# Recognizing a charged helical surface: a minibinder for a Salmonella DUF1090 protein

The target is a DUF1090 domain-containing protein from Salmonella enterica, and the sequence used here may represent a single domain of it.

Target sequence: MENQISYAQEHNNTHQIAGLQKALREIEEHCTDPQLLKQRQLKLSEKRKKVTERQAELERARETGNPKKMAQKQKKLDRAREELQDAQNMLYR

The site is almost entirely helical. It presents many basic side chains, including Arg40, Lys43, Lys50, Arg54, Lys73, Lys76 and Arg79, along with polar Gln72, nonpolar Met90 and an acidic patch of Glu82, Glu83 and Asp86.

The binder has 67 residues and meets this site with two helices.

Starting sequence: SRAAMKRRINRIINSIERQIARLESKIRRVKAQGPSDAAEAEIDFYQAQIDELDRLRDFYNLLLDAV

Here is the predicted structure of the unmutated complex.
Amino acid sequence: MENQISYAQEHNNTHQIAGLQKALREIEEHCTDPQLLKQRQLKLSEKRKKVTERQAELERARETGNPKKMAQKQKKLDRAREELQDAQNMLYR
Amino acid sequence: SRAAMKRRINRIINSIERQIARLESKIRRVKAQGPSDAAEAEIDFYQAQIDELDRLRDFYNLLLDAV
Repeated sequence: MENQISYAQEHNNTHQIAGLQKALREIEEHCTDPQLLKQRQLKLSEKRKKVTERQAELERARETGNPKKMAQKQKKLDRAREELQDAQNMLYR
Repeated sequence: SRAAMKRRINRIINSIERQIARLESKIRRVKAQGPSDAAEAEIDFYQAQIDELDRLRDFYNLLLDAV
């Protein structure tokens, strides 16, 4: 008796999980072009802004002459540039 | 003492750097699995955490300069 109830609950949960996975996949496929394009264009704008901010941070650090601070700001800038490249690649994929 | 305070602040900064390195490793692992909408969201999540850690490290560097 309890095994039949447990089987029914497990089977129902598996069916719900499969349905959610299918819905998520369909959202990714059907929302991809217009909404995804807009999302990626906004991200591209954000990444460009971050690169500009990191460039300004590095310039200020160069004015101090502190080698460790300059190296930290350069690494942040390099990462922001990589993020921008990734966002560009995703937009034109 | 001033020296002891500087050592404590540097330990915090080093811990932040280790956390950033771990997040960077997670990003590389996700990128190695190939592009997808889920991968993009996961990378964004890790990068947001790195950005917060960068701001925290900047604060502790200012504090270190003031000691």

All structures and outcomes here are computed, and none has been tested by experiment. Each trial makes one substitution in the current lead, initially the starting design, and is judged against it.

## Trial 1: Q47R

Q47R is strongly disfavored by the calculation. Gln47, on the binder's second helix, rests against target Glu83. Arginine might seem a natural partner for that acid, but the variant yields no reliable bound arrangement, leaving no contacts to explain the result.

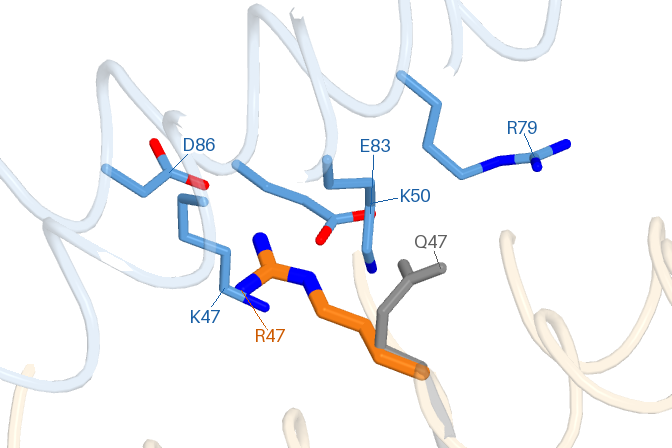
Q47R, overlaid on the earlier design's pose, near target Lys47, Lys50, Arg79, Glu83 and Asp86, with the old side chain gray, the new one orange and target residues blue. Dashes in these pictures mark polar contacts in a single prediction; the description keeps to bonds found in a majority of the models.

## Trial 2: L63V

With L63V, the modelled interface is essentially unchanged. Neither leucine nor valine at this second-helix position keeps in contact with the target. Binder Glu17 gains a hydrogen bond to target Gln72 without evident benefit, and the starting design remains the current lead.

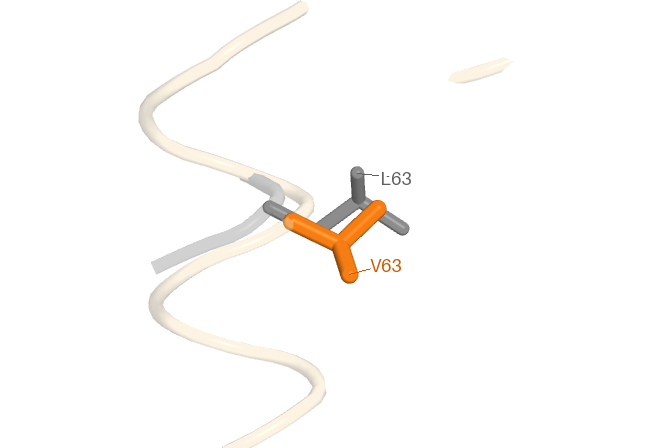
L63V, with no target residue near enough to be drawn.

## Trial 3: R57E

R57E is computed to be favorable. Arg57 on the second helix holds a positive charge close to target Lys76, whereas glutamate forms a salt bridge with that lysine and a hydrogen bond to target Gln72. Turning repulsion into attraction probably accounts for the gain.

Elsewhere, binder Glu17 bonds to target Gln72 and binder Asp54 pairs with target Arg54, while binder Glu24 loses its bridge to target Lys75. This variant becomes the current lead.

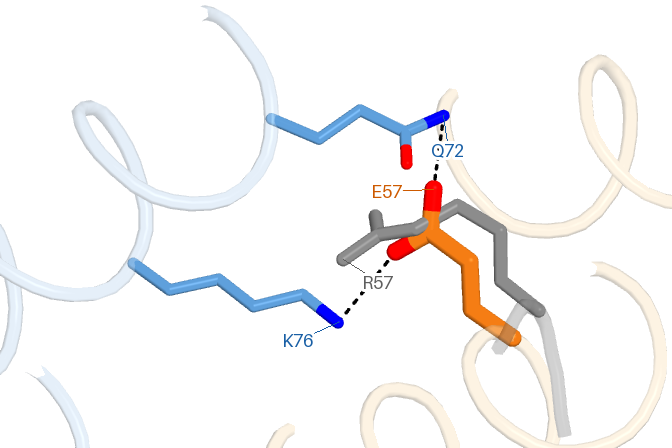
R57E beside target Gln72 and Lys76.

## Trial 4: D51Y

The modelled interface deteriorates with D51Y. Asp51, midway along the second helix, bridges to target Lys50 but also lies near the like-charged target Glu83. Tyrosine removes both interactions and simply leans on the lysine. A bulky, neutral ring appears to suit this charged spot less well than an acid.

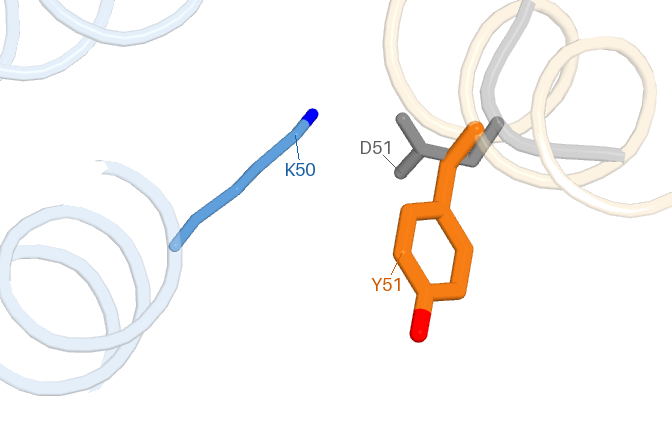
D51Y beside target Lys50.

## Trial 5: D51E

D51E makes no appreciable difference to the calculation and is not kept. The longer acid only grazes target Lys50, giving up the salt bridge but also the close approach to target Glu83. These effects may cancel, and they suggest that the lost bridge alone does not explain the tyrosine result.

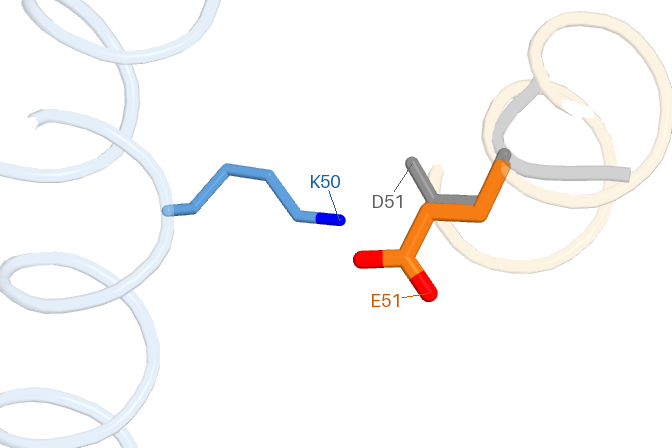
D51E beside target Lys50.

## Trial 6: D54Q

D54Q causes a large deterioration in the modelled interface. Asp54 on the second helix bridges target Arg54 and Arg79 while lying against Lys76. Neutral glutamine retains only a hydrogen bond to Arg54.

Binder Ile50 also leaves target Arg79, and binder Glu57 loses its bridge to Lys76. Binder Glu17 trades target Gln72 for bridges to Lys75 and Arg79, which does not compensate. The aspartate seems to anchor its neighbors within this basic cluster.

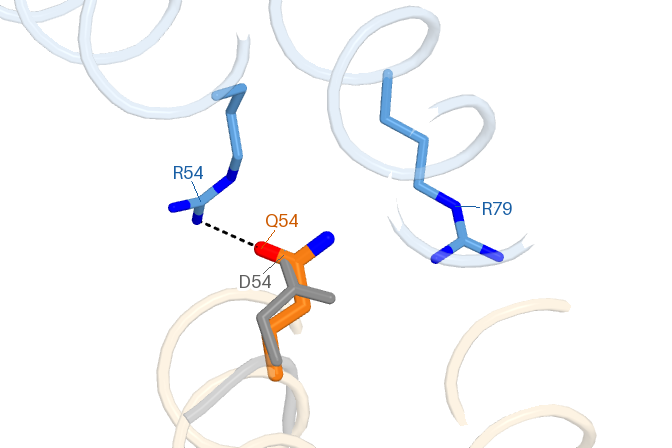
D54Q near target Arg54 and Arg79, with the old binder overlaid on the new pose.

## Trial 7: E57A

The calculation disfavors E57A. Alanine cannot reach target Gln72 or Lys76, so both of the glutamate's bonds disappear. Binder Glu17 and Asn61 also lose their hydrogen bonds to Gln72, and binder Asp54 its bridge to target Arg54. Since alanine, like glutamate, avoids the original repulsion, the acid appears to contribute attraction of its own.

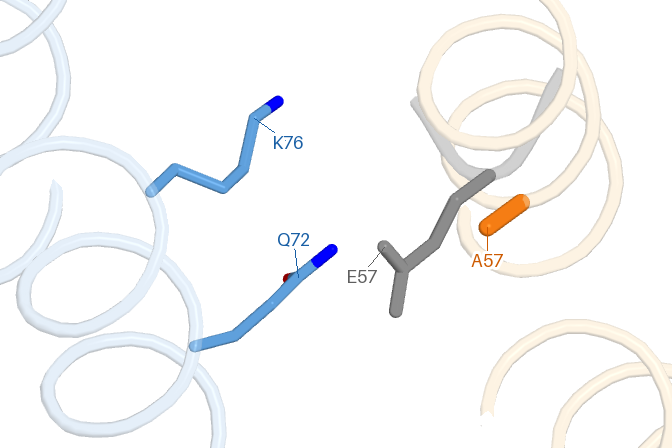
E57A beside target Gln72 and Lys76.

## Trial 8: I13V

I13V is computed to be roughly neutral. Ile13 on the first helix just brushes target Gln72, and valine does the same. Trimming one carbon from such a marginal contact seems to matter little, and the current lead stands.

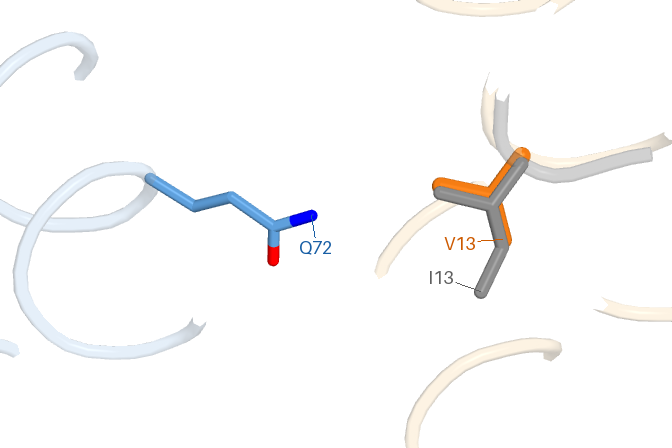
I13V beside target Gln72.

## Trial 9: I20K

I20K is unfavorable in the calculation. Ile20 on the first helix makes only glancing contact with target Arg79, but lysine brings a positive charge close to both Arg79 and Lys76. The binder shifts, and its Glu17 loses the hydrogen bond to target Gln72. Repulsion is the likely cause: even a lightly used position can become costly when given the same charge as its surroundings.

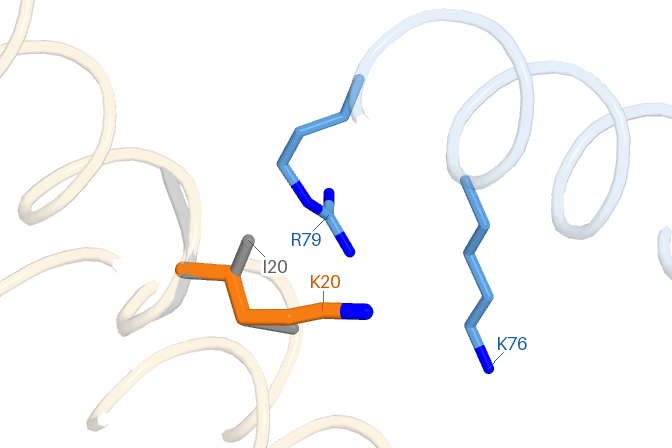
I20K near target Lys76 and Arg79, with the old binder overlaid on the new pose.

## Trial 10: D58R

The modelled interface deteriorates sharply with D58R. Asp58 on the second helix bridges target Lys73 and Lys76, despite lying near target Glu57. Arginine forfeits both bridges and approaches the positive target Arg54.

Binder Ile50 and Asp54 both lose hold of target Arg79, and Asp54 exchanges its packing on Lys76 for a salt bridge. The charge reversal apparently unsettles the surrounding network.

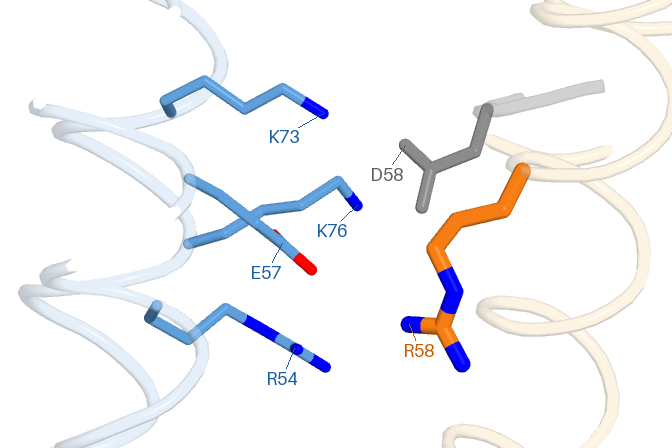
D58R among target Arg54, Glu57, Lys73 and Lys76.

## Trial 11: N61Y

N61Y is disfavored by the calculation. Asn61, late in the second helix, hydrogen-bonds to target Gln72, whereas tyrosine only packs against it. Binder Glu57 adds packing there too, but binder Glu17 loses its bond to the same glutamine. Extra surface contact seems a poor replacement for a well-placed amide.

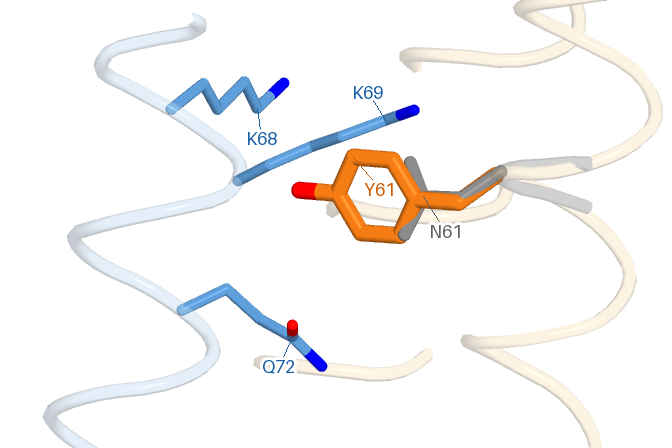
N61Y near target Lys68, Lys69 and Gln72.

## Trial 12: E40L

E40L is computed to be highly unfavorable. Glu40, early in the second helix, bridges target Arg40 and Lys43 and lies against Met90. Leucine preserves the methionine contact but has no charge for either bridge. This implies that the carboxylate is the valuable part, even with a nonpolar neighbor at hand.

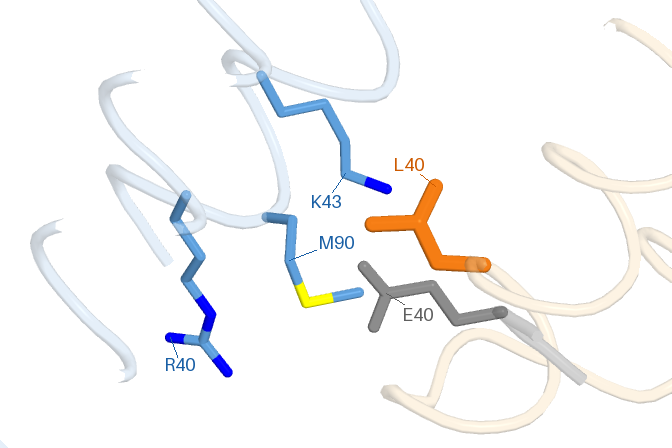
E40L near target Arg40, Lys43 and Met90.

## Trial 13: D54V

With D54V, the modelled interface deteriorates. Valine loses the aspartate's bridges to target Arg54 and Arg79 and scarcely reaches Lys76 or Arg79. On the binder, Ile20 replaces Ile50 against target Arg79, Glu17 moves from target Gln72 to Lys75 and Arg79, and Glu57 also releases Gln72. Missing charge is again the likely problem, although the contacts do not clearly explain why valine costs less than glutamine.

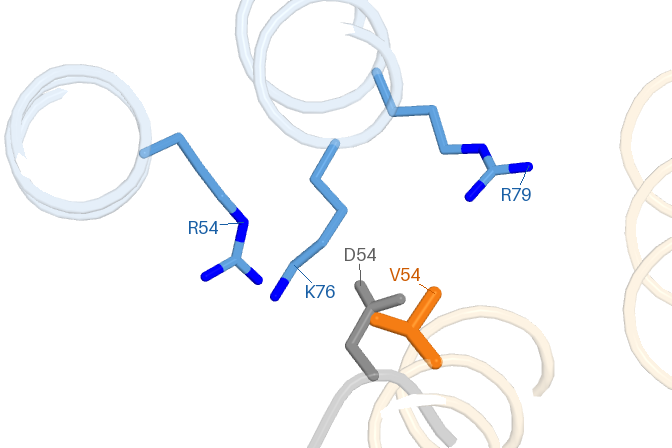
D54V near target Arg54, Lys76 and Arg79.

## Trial 14: I50Y

The calculation disfavors I50Y. Ile50 on the second helix packs against target Arg79; the larger tyrosine reaches both Arg79 and Glu83, and the pose shifts.

Binder Ser36 and Asp37 gain contacts with target Arg93, and binder Asp54 a bridge to Lys76. However, binder Glu17, Gln47 and Asp51 lose target Gln72, Glu83 and Lys50, respectively. The ring may be too large to preserve the fit between the helices.

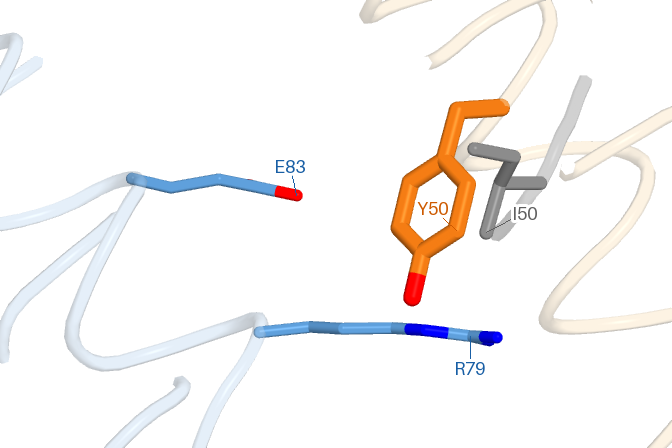
I50Y beside target Arg79 and Glu83.

## Trial 15: Q47R

Made in the current lead, Q47R improves the modelled interface and is carried forward. Arginine keeps the glutamine's packing against target Glu83 and adds a salt bridge to Asp86, a plausible match to the acidic patch.

The only sequence difference from the first trial is R57E. Perhaps Glu57 steadies the pose enough for the arginine to find its partner, though the contacts cannot establish this.

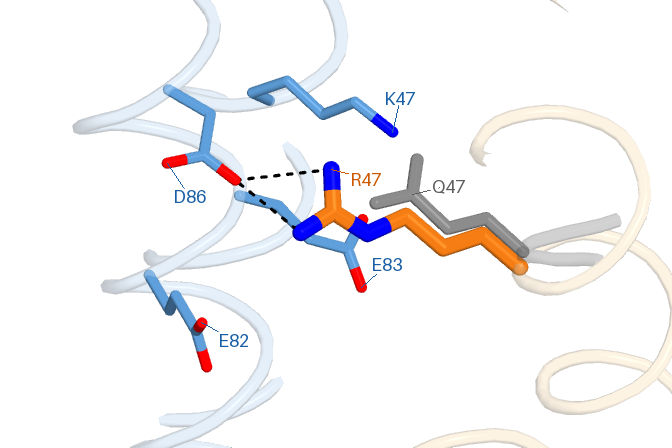
Q47R near target Lys47, Glu82, Glu83 and Asp86.

## Trial 16: E24R

E24R is computed to be unfavorable. Glu24 on the first helix bridges target Arg79. Arginine reaches target Glu82 instead, but also lies against Arg79, positive beside positive.

The pose shifts, separating binder Lys31 from target Glu82 and binder Ile50 from Arg79. Binder Glu17 swaps target Gln72 for Lys75 and Arg79, and binder Arg47 gains a bridge to Glu83. These new pairs apparently fail to repay the disruption around Arg79.

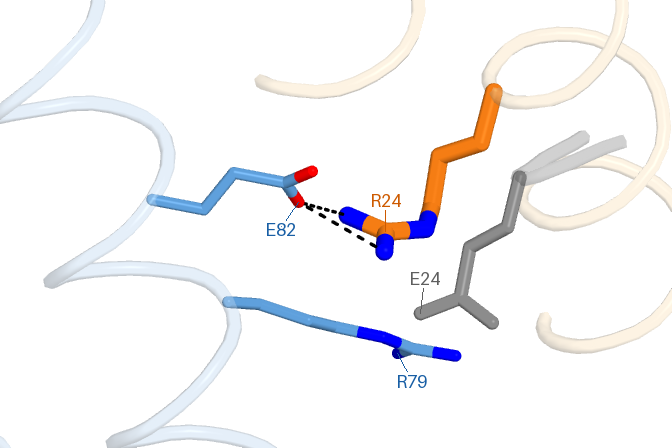
E24R beside target Arg79 and Glu82.

## Trial 17: D54Y

D54Y is disfavored by the calculation. Tyrosine still packs against target Lys76 but loses the aspartate's backbone hydrogen bond to it and both bridges to target Arg54 and Arg79. Binder Glu17, Ile50 and Glu57 also lose contacts with target Gln72, Arg79 and Lys76, respectively. Polar, aliphatic and aromatic replacements all fall short here, pointing to a need for negative charge.

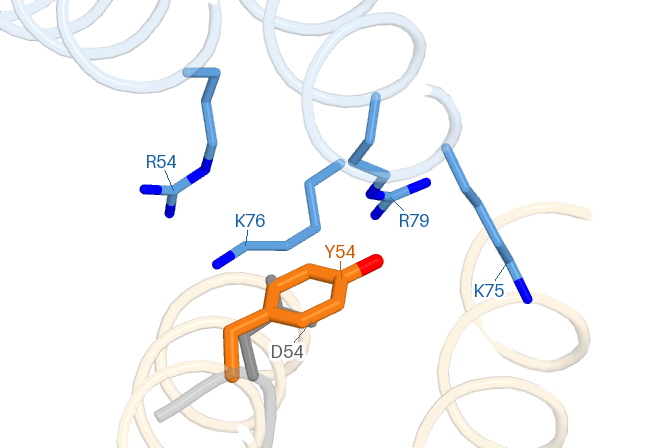
D54Y among target Arg54, Lys75, Lys76 and Arg79.

## The final design

The best design overall combines R57E and Q47R. Its interface is confidently predicted and is computed to be far better than that of the starting design.

Final sequence: SRAAMKRRINRIINSIERQIARLESKIRRVKAQGPSDAAEAEIDFYRAQIDELDRLEDFYNLLLDAV

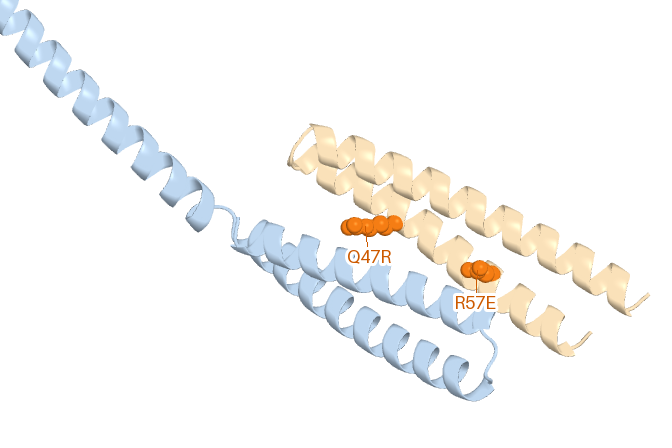
The final complex, with the target pale blue, the binder pale orange and the side chains that differ from the start as orange spheres.

## What this target wants from a binder

The predictions favor a largely acidic second helix. Binder Glu40 serves target Arg40 and Lys43, Asp54 serves Arg54 and Arg79, Asp58 serves Lys73 and Lys76, and Glu57 serves Lys76 and Gln72. Position 51 accepts either acid, and Glu24 on the first helix supplies another partner for target Arg79.

Positive charge is favored opposite the target's acidic patch, where binder Lys31 lies and where Arg47 helps in the presence of Glu57. Compact side chains are preferred to tyrosine at binder positions 50 and 61: isoleucine for packing and asparagine for hydrogen bonding. Positions 13 and 63 tolerate valine.

The changes to avoid, according to the predictions, are removing the charge at binder positions 40, 54 or 57, placing basic residues at 20, 24, 57 or 58, and trading well-matched contacts for aromatic bulk.